# Redesigning a minibinder against YbeY

The target is the bacterial endoribonuclease YbeY.

Target sequence: MSILLTTDEEIRELNSRYRDKDRATDVLSFPMDDDLLMGDVVISIERAIFQAGEYGFSEDEETARLLIHGTLHLLGYDHENGGRQAAKMKRKEDELMAALKAGALI

Starting binder: MESLLKRILRRKPSKRKPVSKEDLQKAIDLAEKEGDPEKLLDFVVVYVIRAVFSGDPEYVHFDPKTGRVTITIKISPDFLKRLKELQ

All structures and outcomes here are a prediction model's assessment of the interface, not laboratory measurements.

## 1. L5->R, S14->I and V48->I

The binder substitutions L5->R, S14->I and V48->I left predicted affinity about unchanged. Binder R5 only grazed target L5, which the leucine had rested against, and I14 lost the serine's hydrogen bond to the backbone of target A104. I48 still met target M1. The starting binder remained the parent sequence.

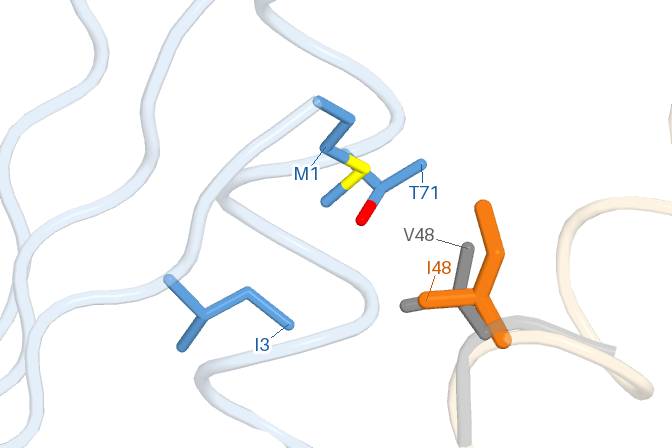
V48->I beside target M1, I3 and T71, with the old side chain gray, the new one orange and target residues blue. Only one of the repeated predictions is pictured each time, with dashes for its possible hydrogen bonds; some don't hold up in repeat predictions, and the text doesn't count them.

## 2. V46->A and I49->F

Together, V46->A and I49->F were predicted to destabilize the complex. In the binder's third helix, V46 had contacted target L100, and I49 had fitted against target L67, I68 and L100. The mutant could not be placed reliably, so a cavity left by alanine or crowding by phenylalanine remained conjecture.

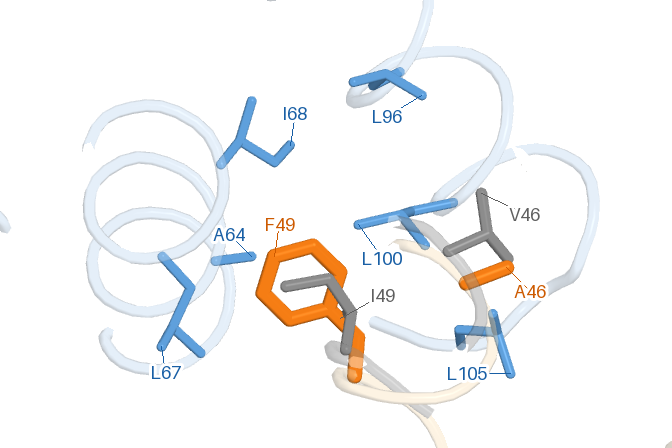
I49->F and V46->A near target L67, I68, L96 and L100.

## 3. E38->K and K84->E

Predicted affinity fell with E38->K and K84->E. Binder E38 had formed a salt bridge with target K92, whereas K84 had no consistent partner. No dependable binding geometry emerged, but placing one lysine opposite another plausibly turned attraction into repulsion.

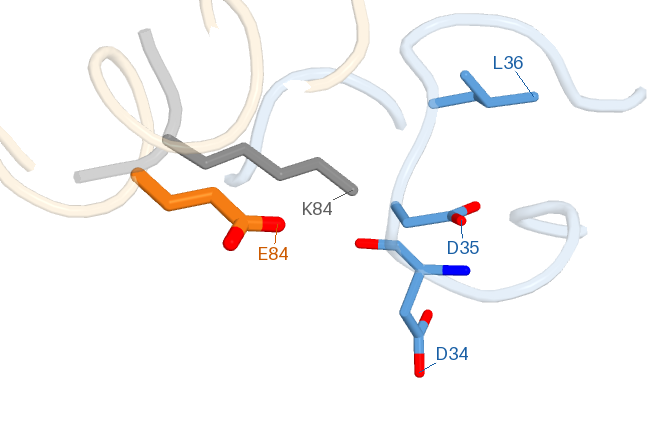
K84->E near target D34, D35 and L36, with the mutant overlaid on the earlier pose.

## 4. L5->R and L41->I

With L5->R and L41->I, predicted affinity rose. Binder R5 exchanged the leucine's nonpolar contact with target L5 for a hydrogen bond to its backbone, and leaned against target I45. I41, in the third helix, retained target L75 and Y77 and added K92, whose long carbon chain can accommodate a nonpolar neighbor. Elsewhere, binder V44 reached target L75, K84 reached target G76, and R68 paired with target D40.

Mutant 1 had also carried R5, suggesting that I41 mattered, although neither was tested alone. This mutant became the parent sequence.

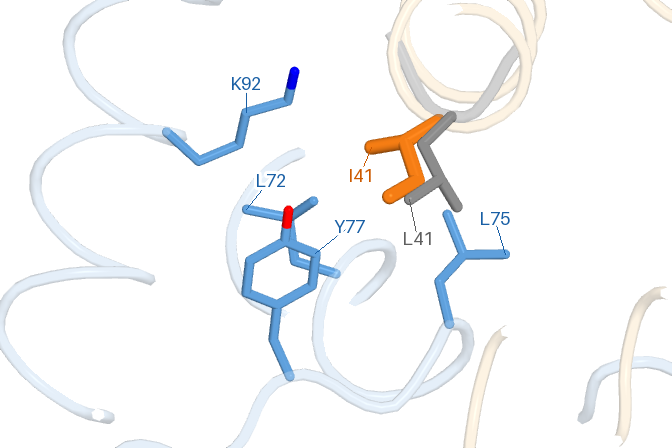
L41->I among target L72, L75, Y77 and K92.

## 5. R7->D and Q87->W

The pair R7->D and Q87->W lowered predicted affinity. Aspartate in the binder's first helix could not maintain the salt bridge from R7 to target E59. At the binder's C terminus, tryptophan still touched target Y77 but lacked the glutamine's hydrogen bonds to target Y77 and K88. Either polar loss could have contributed.

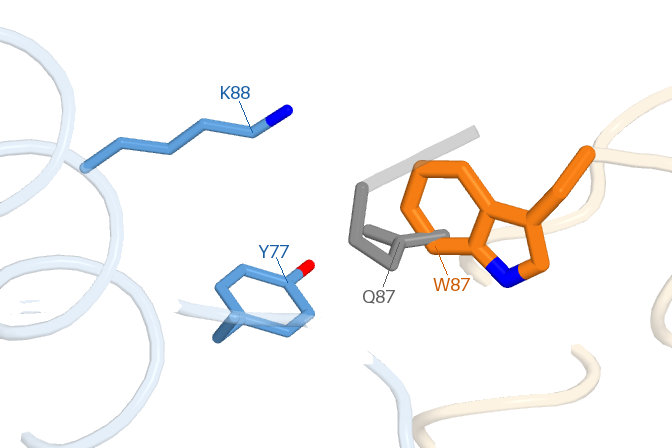
Q87->W near target Y77 and K88, with the old binder overlaid on the new pose.

## 6. F53->L, G67->K and K84->F

Combining F53->L, G67->K and K84->F was predicted to destabilize the complex greatly. Binder F53, in the third helix, had spanned target D60, T63, A64 and I106; the smaller leucine reached only D60. K67, in the binder's second strand, lost the glycine's backbone hydrogen bond to target L5. F84 added contact with target L75, apparently too little to compensate.

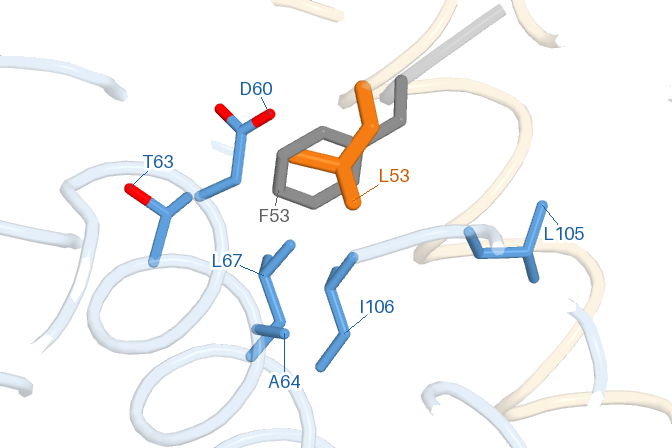
F53->L near target D60, T63, A64 and I106.

## 7. R11->P and I49->L

Predicted affinity held roughly steady after R11->P and I49->L, and the parent sequence was kept. Proline in the binder's loop gave up the arginine's salt bridge to target D60 and its contact with target I106. L49 retained target A64 and L67 while trading L100 for I68 and L105. The salt bridge seemed dispensable here, and leucine an acceptable fit for the hydrophobic patch.

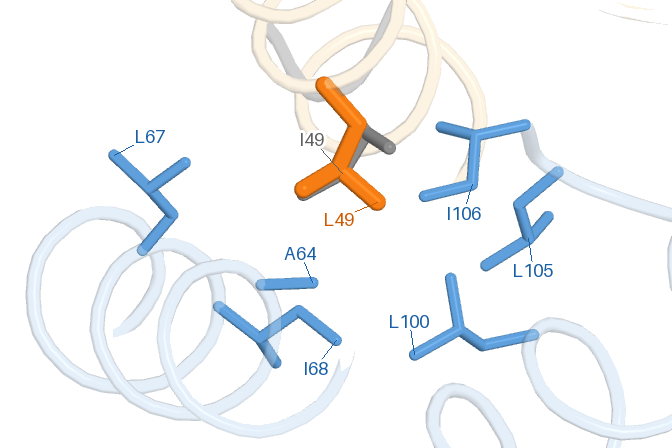
I49->L among target A64, L67, I68, L100 and L105.

## 8. R11->M and V52->I

The mutant bearing R11->M and V52->I had lower predicted affinity. Binder M11 touched target T63 instead of D60 and I106. I52 added target I3 to the valine's contact with L67, but neighboring I49 lost target A64, and R5 lost its hydrogen bond to target L5. Since mutant 7 had tolerated removal of R11, the extra bulk at position 52 was a plausible cause.

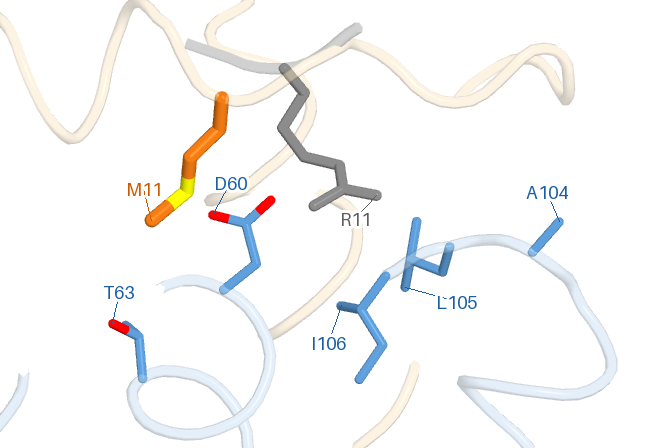
R11->M near target D60, T63 and I106.

## 9. F53->L, R68->Y and P77->N

Predicted affinity fell sharply with F53->L, R68->Y and P77->N. Binder L53 retained only target T63. Y68 lay against target L4, forfeiting the arginine's hydrogen bond to target S2 and salt bridge to target D40. In a binder loop, N77 merely brushed target D35, where proline had rested. The result again suggested a need for the ring at position 53, though the other losses confounded it.

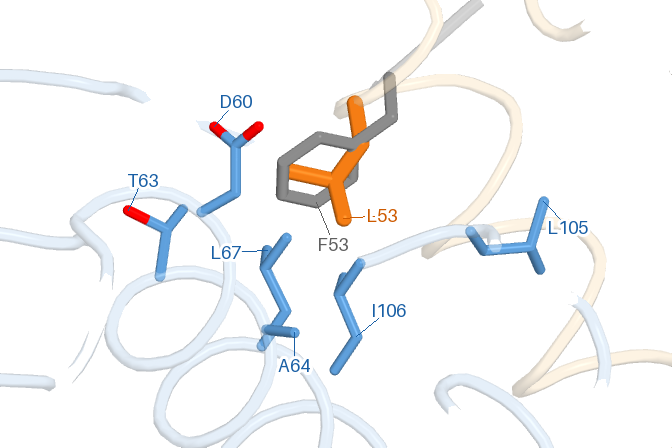
F53->L beside target D60, T63, A64 and L67.

## 10. V48->Y and F53->V

A large drop in predicted affinity followed V48->Y and F53->V. Binder V48 had contacted target M1, and F53 had covered the surface around target T63 and A64. The mutant's placement was uncertain. Tyrosine may have overfilled a small site while valine underfilled a broad one.

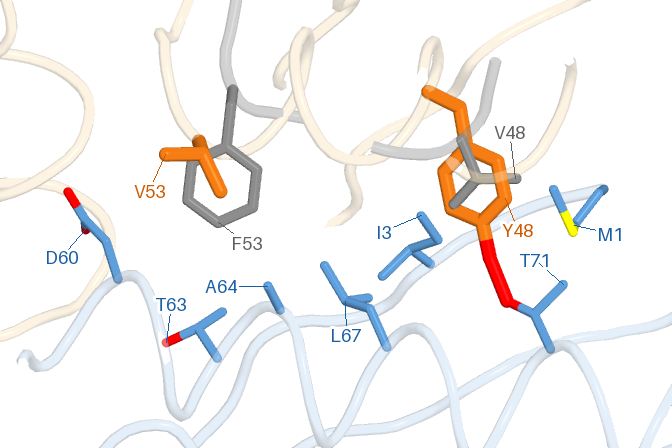
V48->Y and F53->V near target M1, I3, T63, A64 and L67.

## 11. I71->V, L83->F and Q87->V

The substitutions I71->V, L83->F and Q87->V were predicted to destabilize the complex. At binder position 71, the backbone hydrogen bond moved from target M1 to I3, hinting at altered strand pairing. F83 met target L75 as leucine had. V87, lacking a polar side chain, lost the glutamine's contacts with target G76, Y77 and K88, a possible cost echoing mutant 5.

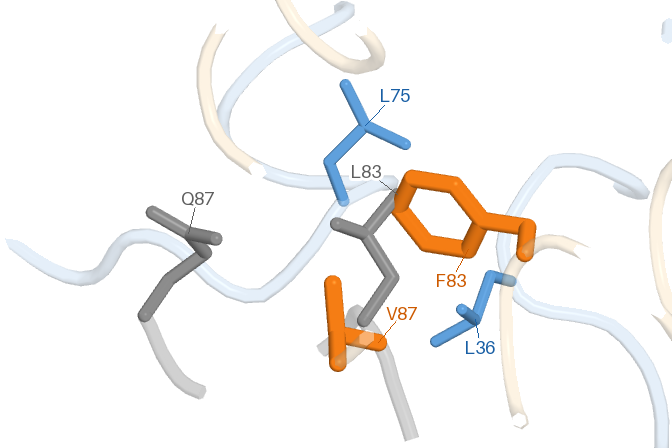
Q87->V and L83->F near target L36 and L75, with the old binder overlaid on the new pose.

## 12. P57->A, V69->I and K74->N

Introducing P57->A, V69->I and K74->N was predicted to stabilize the complex. Binder loop positions 57 and 74 had no lasting target contact before or after. In the second strand, the backbone hydrogen bond of position 69 moved from target I3 to L5 as the pose shifted. Binder M1 gained target I49, V48 gained target I3, and R7 paired with target D60, although R5 lost its hydrogen bond.

The new strand alignment may have seated the binder better, but no substitution could be credited individually. All three entered the parent sequence.

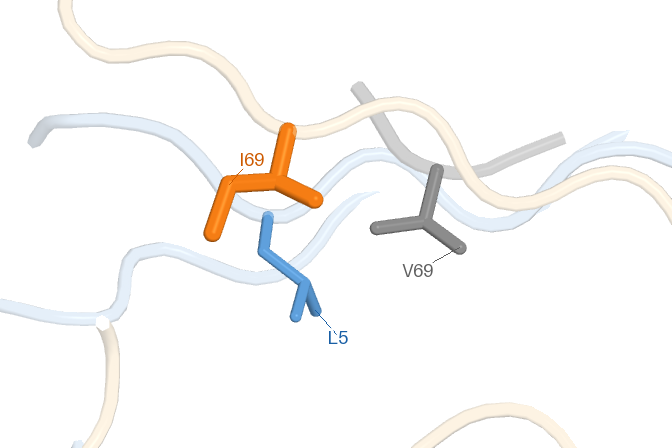
V69->I beside target L5, with the old binder overlaid on the new pose.

## 13. I41->L, I69->V and I73->D

Predicted affinity fell steeply with I41->L, I69->V and I73->D. Two substitutions restored starting residues, at binder positions contacting target L75 and Y77 (41) and target L5 (69). The third put a charge where I73 had both lain against target M1 and bonded to its backbone. No trustworthy pose resulted, but aspartate, a poor strand former that is costly to bury, may have disrupted the pairing.

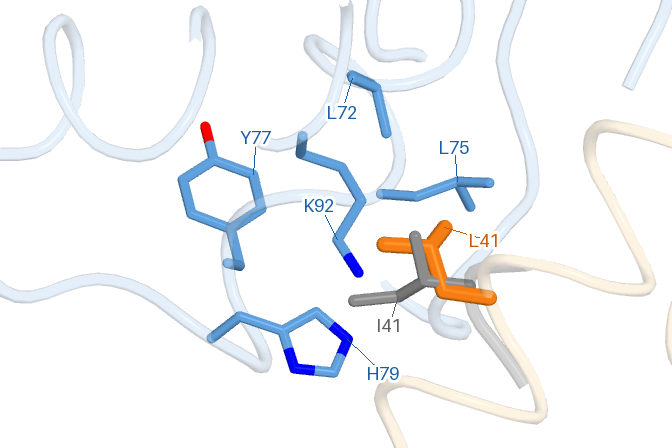
I41->L near target L72, L75, Y77 and K92.

## 14. S3->T and R50->A

S3->T with R50->A reduced predicted affinity. Binder S3 had only skimmed target E59, and R50 target L105; neither replacement held a contact. Such slight losses did not readily explain the outcome.

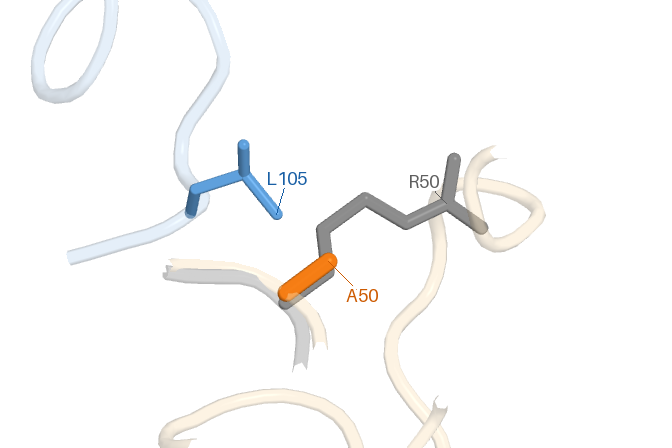
R50->A beside target L105.

## 15. I49->M and S54->T

Predicted affinity also declined with I49->M and S54->T. Binder M49 kept target A64, L67 and L100 and added I68, while T54 came marginally within reach of target L105. Binder V48 lost target L67. The contacts offered no clear explanation, though flexible methionine may cost more to immobilize than isoleucine.

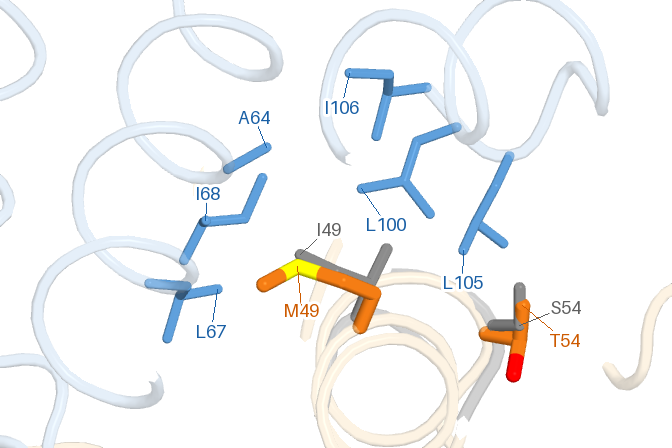
I49->M and S54->T near target A64, L67, I68 and L105.

## 16. L40->M and L80->V

The substitutions L40->M and L80->V raised predicted affinity. Binder position 40 made no regular target contact with either residue. In the fourth helix, V80 kept target M38 but released L37, and neighboring F79 gained target L75. Binder Q87 lost a hydrogen bond to the backbone of target L75. The shorter valine perhaps let the helix settle differently, though M40 could have acted through the fold. Both joined the parent sequence.

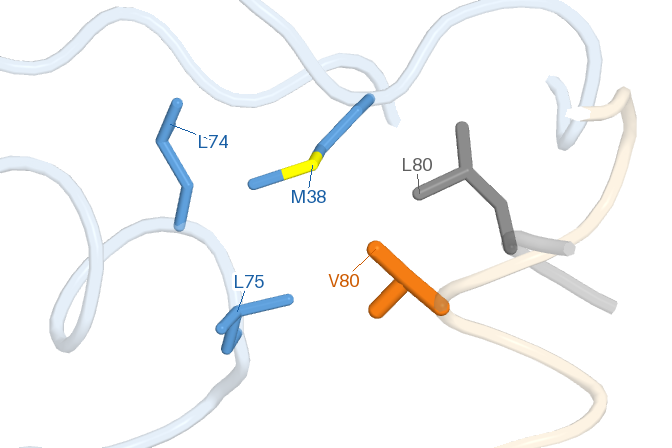
L80->V near target M38, L74 and L75, with the old binder overlaid on the new pose.

## 17. D42->E and V48->I

D42->E and V48->I were predicted to destabilize the complex. Binder E42 still touched target L96 but, despite its unchanged charge, lost the salt bridge to target K92. I48 retained target M1 while losing I3 and L67. Because mutant 1 had tolerated I48, the salt bridge was the likelier cause, although the pose had since changed.

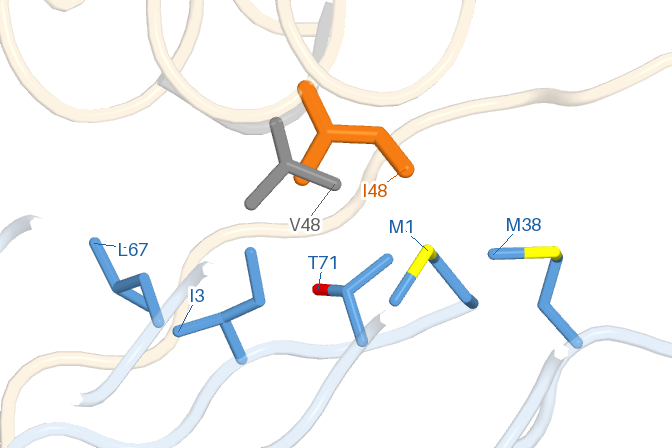
V48->I near target M1, I3 and L67.

## 18. S3->T and V46->L

Little changed in predicted affinity with S3->T and V46->L. Binder position 3 stayed clear of the target. L46 lay against target A99, L100 and L105, whereas valine had only approached the latter two. Losses elsewhere, including binder V44 from target M38 and V48 from target L67, may have offset this gain. The parent sequence was retained.

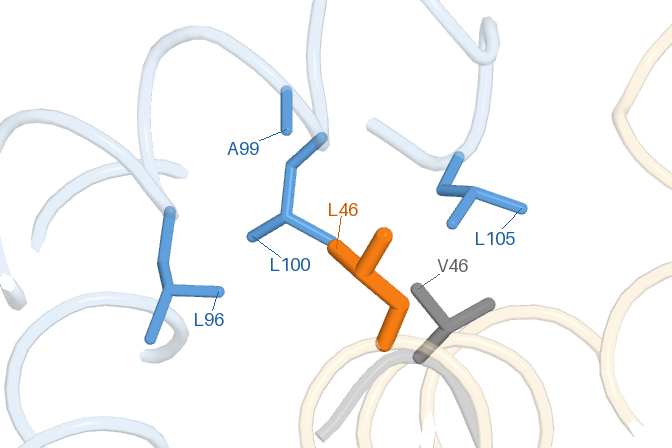
V46->L near target A99, L100 and L105.

## 19. S3->T and T72->V

S3->T and T72->V were predicted to leave stability about the same, and neither was adopted. Binder T3 again had no partner. Valine lacked the hydroxyl of T72 and lost its hydrogen bond to target S2, apparently at little cost. The repeated tolerance of T3 also pointed to R50->A as the liability in mutant 14.

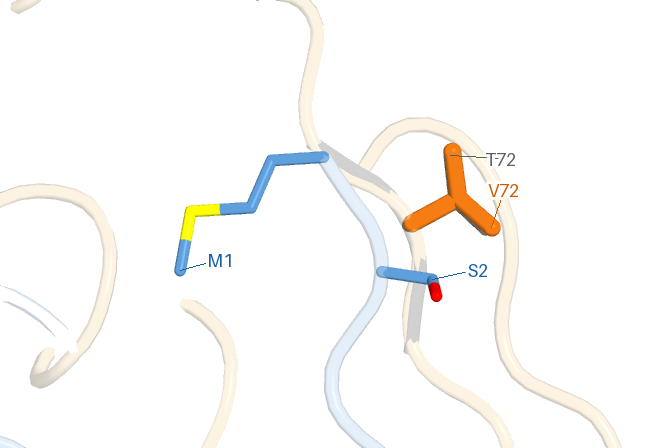
T72->V beside target M1 and S2.

## The final design

Mutant 16 was the best overall, with far higher predicted affinity than the starting binder and a confidently modelled interface. It carried L5->R, L40->M, L41->I, P57->A, V69->I, K74->N and L80->V.

Final binder: MESLRKRILRRKPSKRKPVSKEDLQKAIDLAEKEGDPEKMIDFVVVYVIRAVFSGDAEYVHFDPKTGRITITINISPDFVKRLKELQ

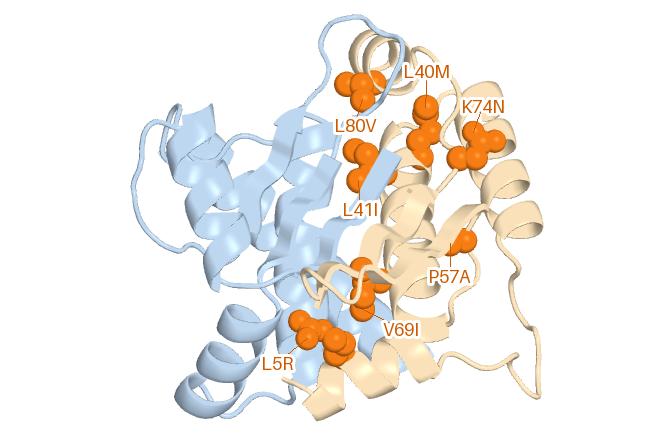
The final complex, with the target pale blue, the binder pale orange and side chains that differ from the start as orange spheres.

## What the predictions favor

Because substitutions were always combined, these preferences are inferences. The predictions favored a nonpolar helix face against the target's helices: binder I41 at target L75 and Y77, valines at binder positions 45, 48 and 52, and isoleucine or leucine at 49 against target A64 and L67. Binder F53 appeared especially important, since every mutant with a smaller residue there fared much worse.

They also favored a hydrophobic strand, with binder I69, I71 and I73 bonded to the backbone of target L5, I3 and M1. Nearby, binder V80 met target M38, while F79 and L83 covered target L75. Around these surfaces, binder E38 and D42 complemented target K92, R7 paired with target D60, and R68 with target E10.

The predictions argued for keeping R50 and a polar Q87, and for avoiding charge reversals at binder positions 7 and 38, a longer acid at 42, aromatic bulk at 48 or 49, and aspartate at 73.